Designing an antibody against a cupin domain

An arginine, long and positively charged, sits on a strand among greasy and acidic neighbours. It marks the site studied here on the cupin type-2 domain-containing protein from Alphaproteobacteria.

Target: MKKLNIPAAFDRIPEPWSPHIAARVNSQEVRLAKIEGSFDWHFHDGVDELFFVVKGRFVMRFRDHDVAMEEGDMIVVPANVEHMPVAGEECWVMLVEDAGTRNTGDKVTRLTRSDLPIL

Starting antibody Fv: VH: QVQLVQSGGEVKKPGASVKVSCKASGYSISRSSYSWVRQAPGQGLEWMGWIVALVDFSKYAQKVQGRVSMTIDTHTSTANMELRSLRSDDTAVYYCAKRGSYDDVNEEEVGEEVWGQGTTVTVSS VL: DVVMTQSPLSLPVTLGQPASISCRSSQSLQNGNGLTYVSWFQQRPGQSPRRLIYKVSNRVSGVPDRFSGSGSGTDFTLKISRVEAEDVGVYYCMQDLDYPLTFGGGTKVEIK

Backbone model:
């Protein structure tokens, strides 16, 4: 078993929108990502996705409303619900979702990562 | 009750800039997103962009990209839209609108969409 | 850009009679999750626009039952089952799937 200090692990993540695998718990994968700017509208088919703000803030946009997310906040985006995270400055998030989940969800874009680095 | 009150009408010459203000009351301006929509005389509605207040991030329609800036002033509870290098076809009524947002205090409520009353901008030589 | 085409341009209606407004998009507005992103707005004379319908057929809270939306793919309809005097104004469809968000050209509803 390996101990990871989550805030310190972000020093090993050089780019926004580049999820890194921090741990696996059964079939679930804990990922760390820096987010900055706007992602695209997307959803995850059959996969719930947990977001936790480690540092900074972002807004989770849904089609009909926004949810403000500040340091220490957590939300679970249910399967098949479209969402778009938006951050003005670098925000550090932890994700929990099924292993193998595409970071760009239902779409393949320039931001899609096929092999996630492991921390 | 949430209200959006916009600044008064303005007359400008081509090449000038205009700043339209949209003051929020009855709700924290930082907890939502604001859209700007304009309507030329006798014509339909045109989306210009939005700003996400908490994170100060904006997306603009390509047609106005490079000439528009959307900002939030939390001290005065005001959303602002500035349009530069004005042309005669920028003559329009400009509307701000607030979309619904999650209510942290009441956890189960999502606020209503609200529109400002509109601001007439006239660009003439 | 997604083009939204409305018809008719003008719709004179007798009080108490039904009204029907059509909107056609240049491409499908259905997303991969099965939802379709079309809204209808009302703009009464001298007033700001007001959303009536979202996601094709969902009425916004406080909108009377006489307003209903329908459609799929590229073809959408707003119906007013019994037109009242307060329904005078211009009605716009809007797509909310892709940026830039785009509106139809409007349909002016008048009492004849």
């Amino acid at each position: 078993m390996k101990k990871l200090n989550i805030p310190a692990a972000f020093d090993r993540i050089p780019e926004p929108w580049s999820p890194h695998i921090a741990a696996r718990v059964n079939s679930q994968e804990v990922r760390l990502a820096k987010i900055e700017g706007s992602f695209d509208w997307h959803f995850h088919d059959g996969v719930d996705e947990l977001f936790f703000v480690v540092k900074g803030r972002f807004v989770m946009r849904f089609r009909d409303h926004d949810v403000a997310m500040e340091e220490g906040d957590m939300i679970v985006v249910p399967a098949n619900v479209e969402h778009m995270p938006v951050a003005g400055e670098e925000c550090w998030v932890m994700l929990v979702e099924d292993a193998g989940t595409r970071n760009t969800g239902d779409k393949v874009t320039r931001l899609t990562r096929s092999d996630l680095p492991i921390l | 009750q949430v209200q959006l009150v916009q600044s008064g009408g303005e007359v400008k010459k081509p090449g000038a800039s205009v700043k339209v203000s949209c003051k929020a009351s009855g709700y924290s301006i930082s907890r939502s997103s604001y859209s700007w929509v304009r309507q030329a005389p006798g014509q339909g509605l045109e989306w210009m962009g939005w700003i996400v207040a908490l994170v100060d991030f904006s997306k603009y329609a390509q047609k106005v990209q490079g000439r528009v800036s959307m900002t939030i002033d939390t001290h005065t509870s005001t959303a602002n839209m500035e349009l530069r290098s004005l042309r005669s076809d920028d003559t329009a009524v400009y509307y701000c609108a607030k979309r619904g947002s999650y209510d942290d205090v009441n956890e189960e409520e999502v606020g209503e969409e609200v529109w400002g009353q509109g601001t007439t901008v006239t660009v003439s030589s | 850009d997604v083009v939204m085409t409305q018809s008719p341009l003008s719709l004179p209606v007798t009080l108490g009679q039904p009204a029907s407004i059509s909107c056609r998009s240049s491409q499908s507005l259905q997303n991969g999750n099965g939802l379709t992103y079309v809204s209808w707005f009302q703009q009464r004379p001298g007033q700001s626009p007001r959303r009536l319908i979202y996601k094709v057929s969902n009425r916004v809270s406080g909108v009377p039952d006489r307003f209903s939306g329908s459609g799929s793919g590229t073809d959408f309809t707003l119906k007013i089952s019994r037109v009242e005097a307060e329904d005078v104004g211009v009605y716009y469809c809007m797509q909310d799937l892709d940026y830039p968000l785009t509106f139809g050209g409007g349909t002016k509803v008048e009492i004849k």

All structures and effects on binding come from computation, not experiment. Binder residues carry H: (heavy chain) or L: (light chain), target residues have no prefix, and numbering is sequential along each chain. Each variant is built on and compared with the reference, the best design so far.

H:G100 grazes D64 through D66, L:Y37 lies against R63 and hydrogen-bonds to E82, and the L:L97 backbone bonds to R63. Is binding better after H:G100→E, L:Y37→F and L:L97→M, or not?

Prediction: It is worse. The glutamate finds no steady partner, the methionine only brushes R63, and the phenylalanine keeps R63 but loses E82. The missing tyrosine hydroxyl is a plausible cause, though no edit is isolated.

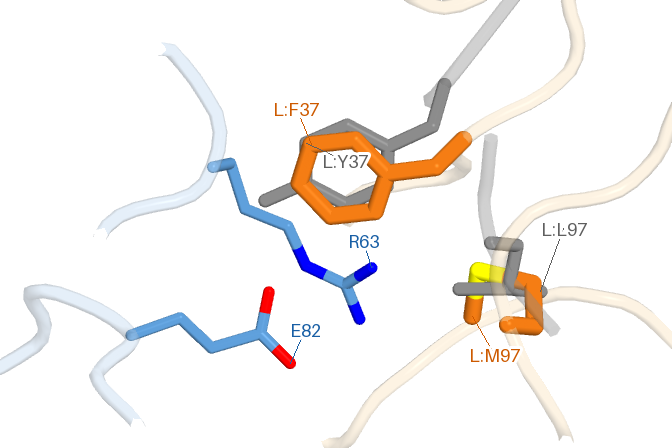
L:Y37→F and L:L97→M near R63 and E82, with old side chains gray, new ones orange and target residues blue. Each close-up shows one of several predicted models, with close polar atoms joined by dashes; the discussion ignores those that don't recur across predictions.

H:L54 rests on R57, V59 and A68, L:L97 bonds to R63, and L:Y99 skims W41 and M84. Is the variant with H:L54→G, L:L97→T and L:Y99→E going to bind worse?

Prediction: Yes, worse. Glycine keeps a backbone bond to R57 but has no side chain to cover the strands, and threonine loses the R63 bond. Either loss may contribute.

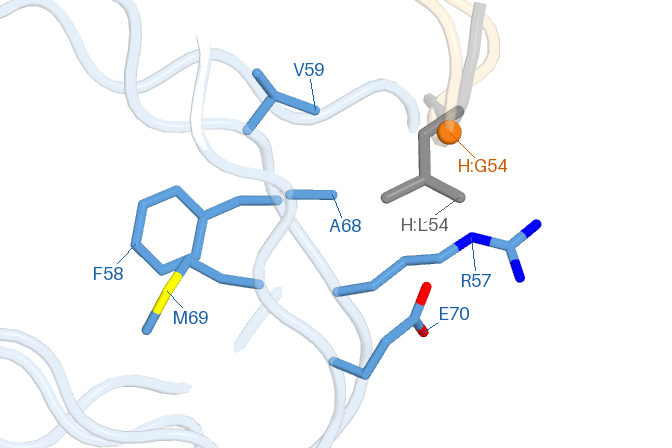
H:L54→G beside R57, V59 and A68.

H:R99 forms a salt bridge with D66, bonds to the F62 and R63 backbones, and touches H65 and the like-charged R61. Does H:R99→Y help, hurt or do neither?

Prediction: It hurts. Tyrosine bonds to the backbone from F62 through H65 but cannot form the salt bridge. That charge pair probably outweighs any repulsion from R61.

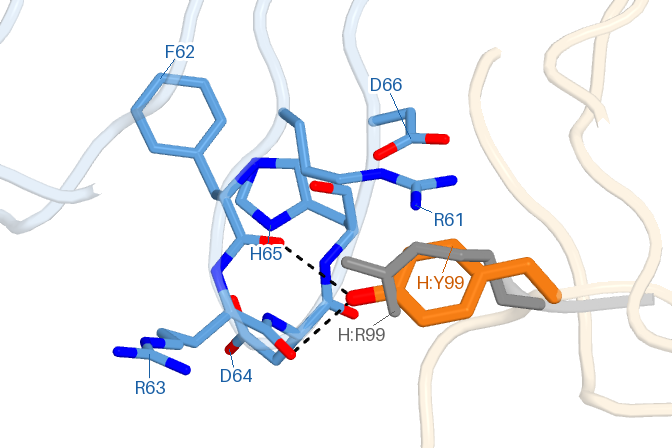
H:R99→Y along R61 through D66.

H:Y102 touches V67 and pairs backbones with D66, L:N33 meets F43, and L:Y37 contacts R63 and E82. What happens to affinity with H:Y102→L, L:N33→D and L:Y37→H?

Prediction: Affinity falls sharply. Histidine preserves the E82 hydrogen bond, but leucine loses the backbone pairing and aspartate puts negative charge near E82. Repulsion may explain part of the drop.

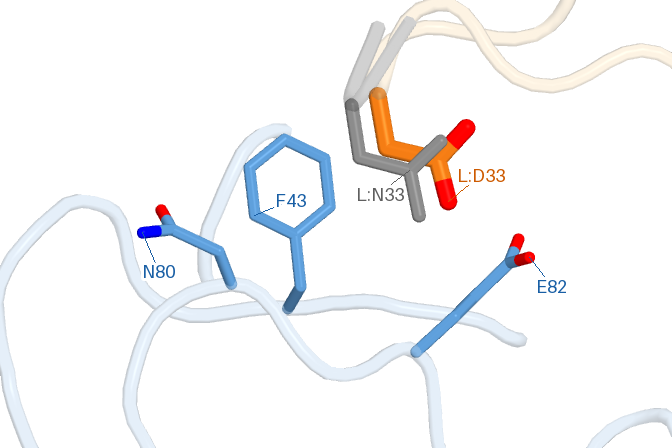
L:N33→D near F43, N80 and E82.

L:N31 presses against E82 and hydrogen-bonds to it. Is L:N31→S bad news for binding?

Prediction: No, it is good news, and this variant becomes the reference. Serine keeps the bond without pressing on E82, suggesting that a smaller donor fits more comfortably beside the carboxylate.

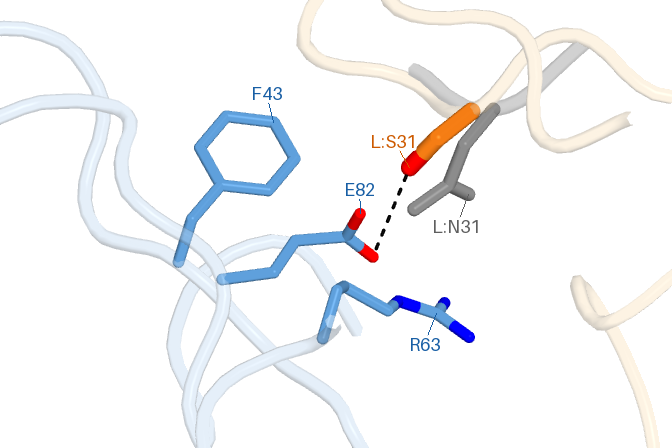
L:N31→S with F43, R63 and E82.

H:F57 covers G37, S38 and V86, H:Y102 meets D66 and V67, and H:V105 has no steady partner. How do H:F57→A, H:Y102→V and H:V105→Y alter recognition of the target?

Prediction: Recognition worsens. Alanine scarcely reaches V86, valine loses the D66 and V67 contacts, and tyrosine finds no lasting contact. Removing the aromatic cover likely contributes.

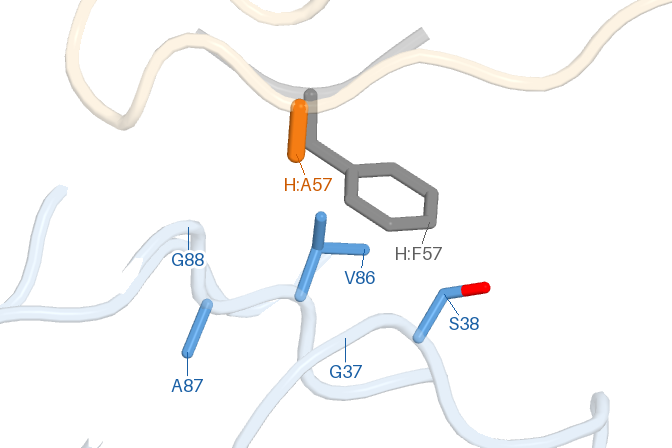
H:F57→A near G37, S38 and V86.

H:V52 sits on V59 and R61, H:Y102 meets D66 and V67, and the framework residue L:Y54 makes no steady contact. Is binding better after H:V52→L, H:Y102→E and L:Y54→F, or not?

Prediction: Better, yes, and all three edits enter the reference. Leucine also reaches V86, glutamate keeps V67 but loses the D66 backbone bond, and phenylalanine grazes D64. Fuller hydrophobic packing may drive the gain, but the credit cannot be divided.

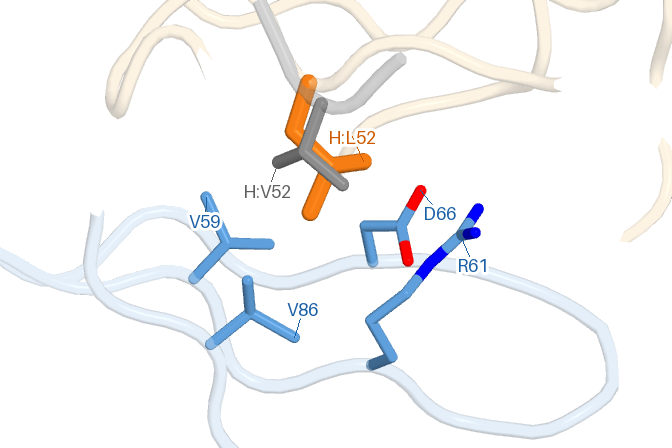
H:V52→L among V59, R61, D66 and V86.

H:L52 now nestles against V59, R61 and V86. Is the H:L52→I variant going to bind worse?

Prediction: Yes, worse. Isoleucine touches the same residues, so the contacts do not explain the result. Branching nearer the backbone may fit less well.

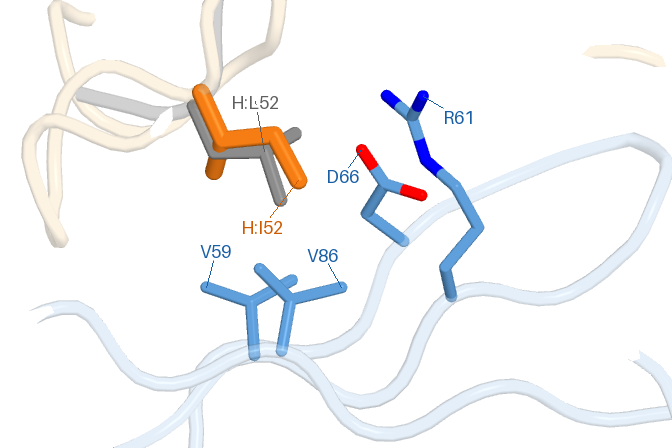
H:L52→I among V59, R61, D66 and V86.

L:F54 only brushes D64. Does L:F54→P help, hurt or do neither?

Prediction: It is about neutral, and the reference stays. Proline has no steady target contact, while H:G100 gains a backbone bond with D66. The light touch on D64 seems to matter little.

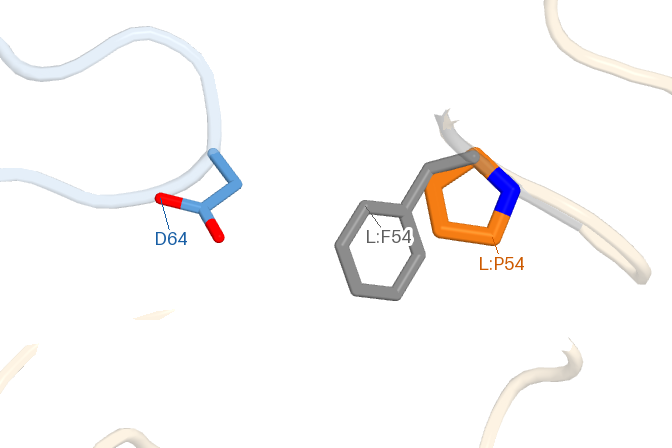
L:F54→P near D64.

H:L52 spans V59, R61 and V86. What happens to affinity when H:L52→Y is introduced?

Prediction: Affinity falls sharply. Tyrosine keeps V59 but trades R61 and V86 for D66. Nearby, H:L54 loses V59 and H:V55 loses A87, suggesting that the bulky ring displaces the loop.

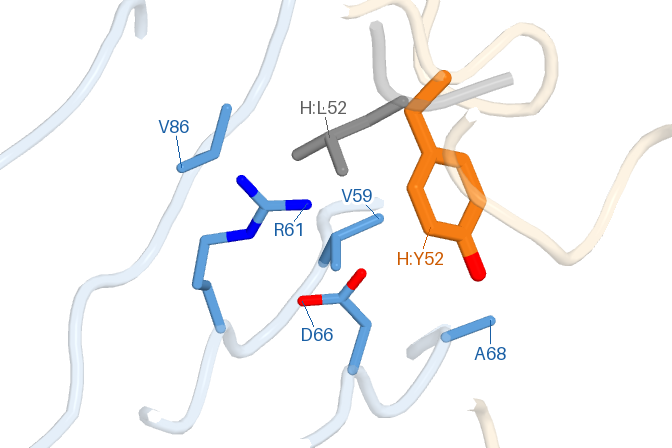
H:L52→Y near V59, R61, D66 and V86.

H:D103 makes glancing contact with A68. Is H:D103→I bad news for binding?

Prediction: No, neither good nor bad, and the reference stays. Isoleucine finds no steady partner, so this side chain probably contributes little to the interface.

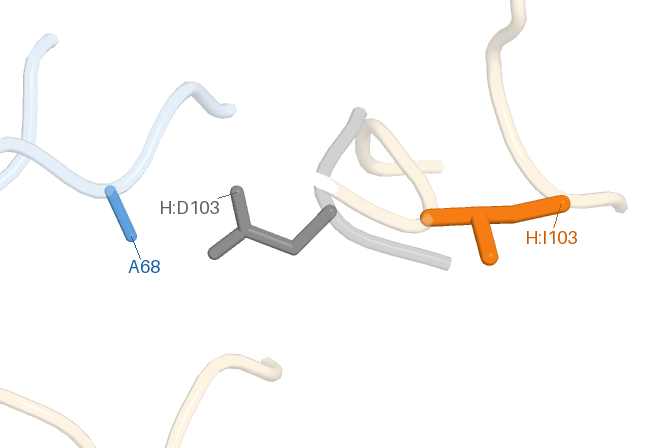
H:D103→I near A68.

H:V110 lies against D64 and H65, L:V56 has no steady contact, and the L:L97 backbone bonds to R63. How do H:V110→Y, L:V56→L and L:L97→Y alter recognition?

Prediction: Recognition improves, and all three edits join the reference. H:Y110 keeps the packing and adds a hydrogen bond to H65, while H:G111 pairs backbones with D64. Neither light-chain position changes its contacts, which makes H:Y110 the likeliest contributor, though it is not tested alone.

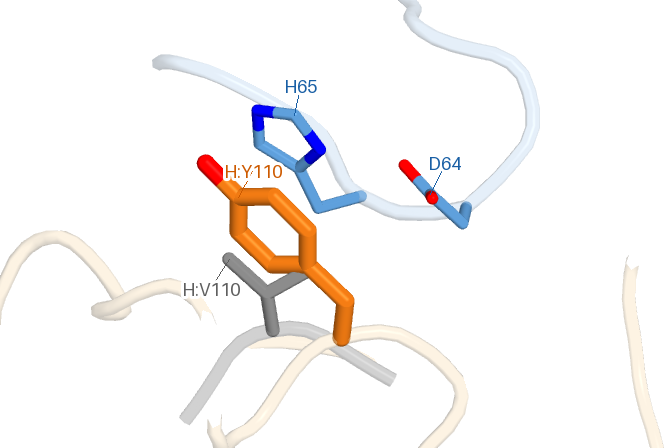
H:V110→Y beside D64 and H65.

H:L52 contacts V59, R61 and V86, L:F54 now rests on D64, and the L:Y97 backbone bonds to R63. Is binding better after H:L52→N, L:F54→M and L:Y97→L, or not?

Prediction: It is far worse. Both light-chain contacts survive, but asparagine retains only V59. A polar amide probably suits this valine-lined patch poorly.

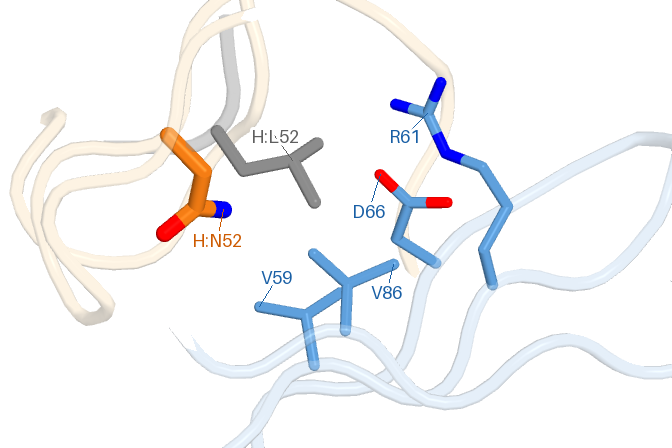
H:L52→N among V59, R61, D66 and V86.

H:L52 covers that same patch, L:G32 grazes F43, and L:Y99 skims W41, R61 and M84. Is the variant with H:L52→N, L:G32→D and L:Y99→E going to bind worse?

Prediction: Yes, far worse. Asparagine hardly reaches V59, aspartate meets F43 but lies near the target's like-charged D106, and glutamate has no steady partner. Lost packing and repulsion may both count.

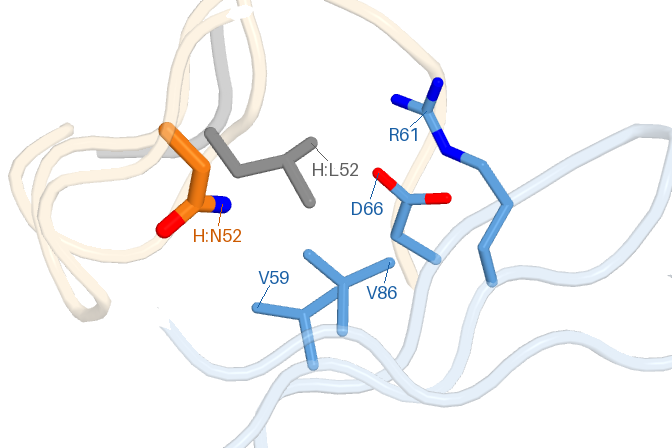
H:L52→N with V59, R61, D66 and V86.

The best design carries H:V52→L, H:Y102→E, H:V110→Y, L:N31→S, L:Y54→F, L:V56→L and L:L97→Y. It is predicted to bind far better than the start, and its interface is modelled with confidence.

Final design: VH: QVQLVQSGGEVKKPGASVKVSCKASGYSISRSSYSWVRQAPGQGLEWMGWILALVDFSKYAQKVQGRVSMTIDTHTSTANMELRSLRSDDTAVYYCAKRGSEDDVNEEEYGEEVWGQGTTVTVSS VL: DVVMTQSPLSLPVTLGQPASISCRSSQSLQSGNGLTYVSWFQQRPGQSPRRLIFKLSNRVSGVPDRFSGSGSGTDFTLKISRVEAEDVGVYYCMQDYDYPLTFGGGTKVEIK

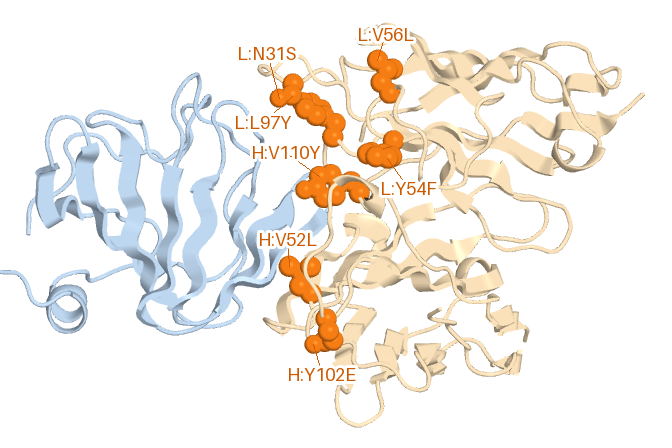
The final complex, with the target pale blue, the binder pale orange and side chains that differ from the start as orange spheres.

The predictions favor hydrophobic cover over V59, V86 and the stem of R61, supplied by H:W50, H:L52, H:L54, H:V55 and H:F57. Shape matters at H:52, where leucine beats isoleucine and far outdoes tyrosine. Along R63 through D66, they favor polar partners: arginine at H:99 for D66, tyrosine at H:110 for H65, lysine at L:55 for D64, and backbone bonds from L:96 and L:97 to R63. At E82, they favor neutral hydrogen-bond donors, a small serine at L:31 and tyrosine at L:37.

The predictions argue against giving up the D66 salt bridge. Less certainly, since these edits come in groups, they also discourage asparagine at H:52, tiny side chains at H:54 or H:57, and acidic residues at L:32, L:33 or L:99.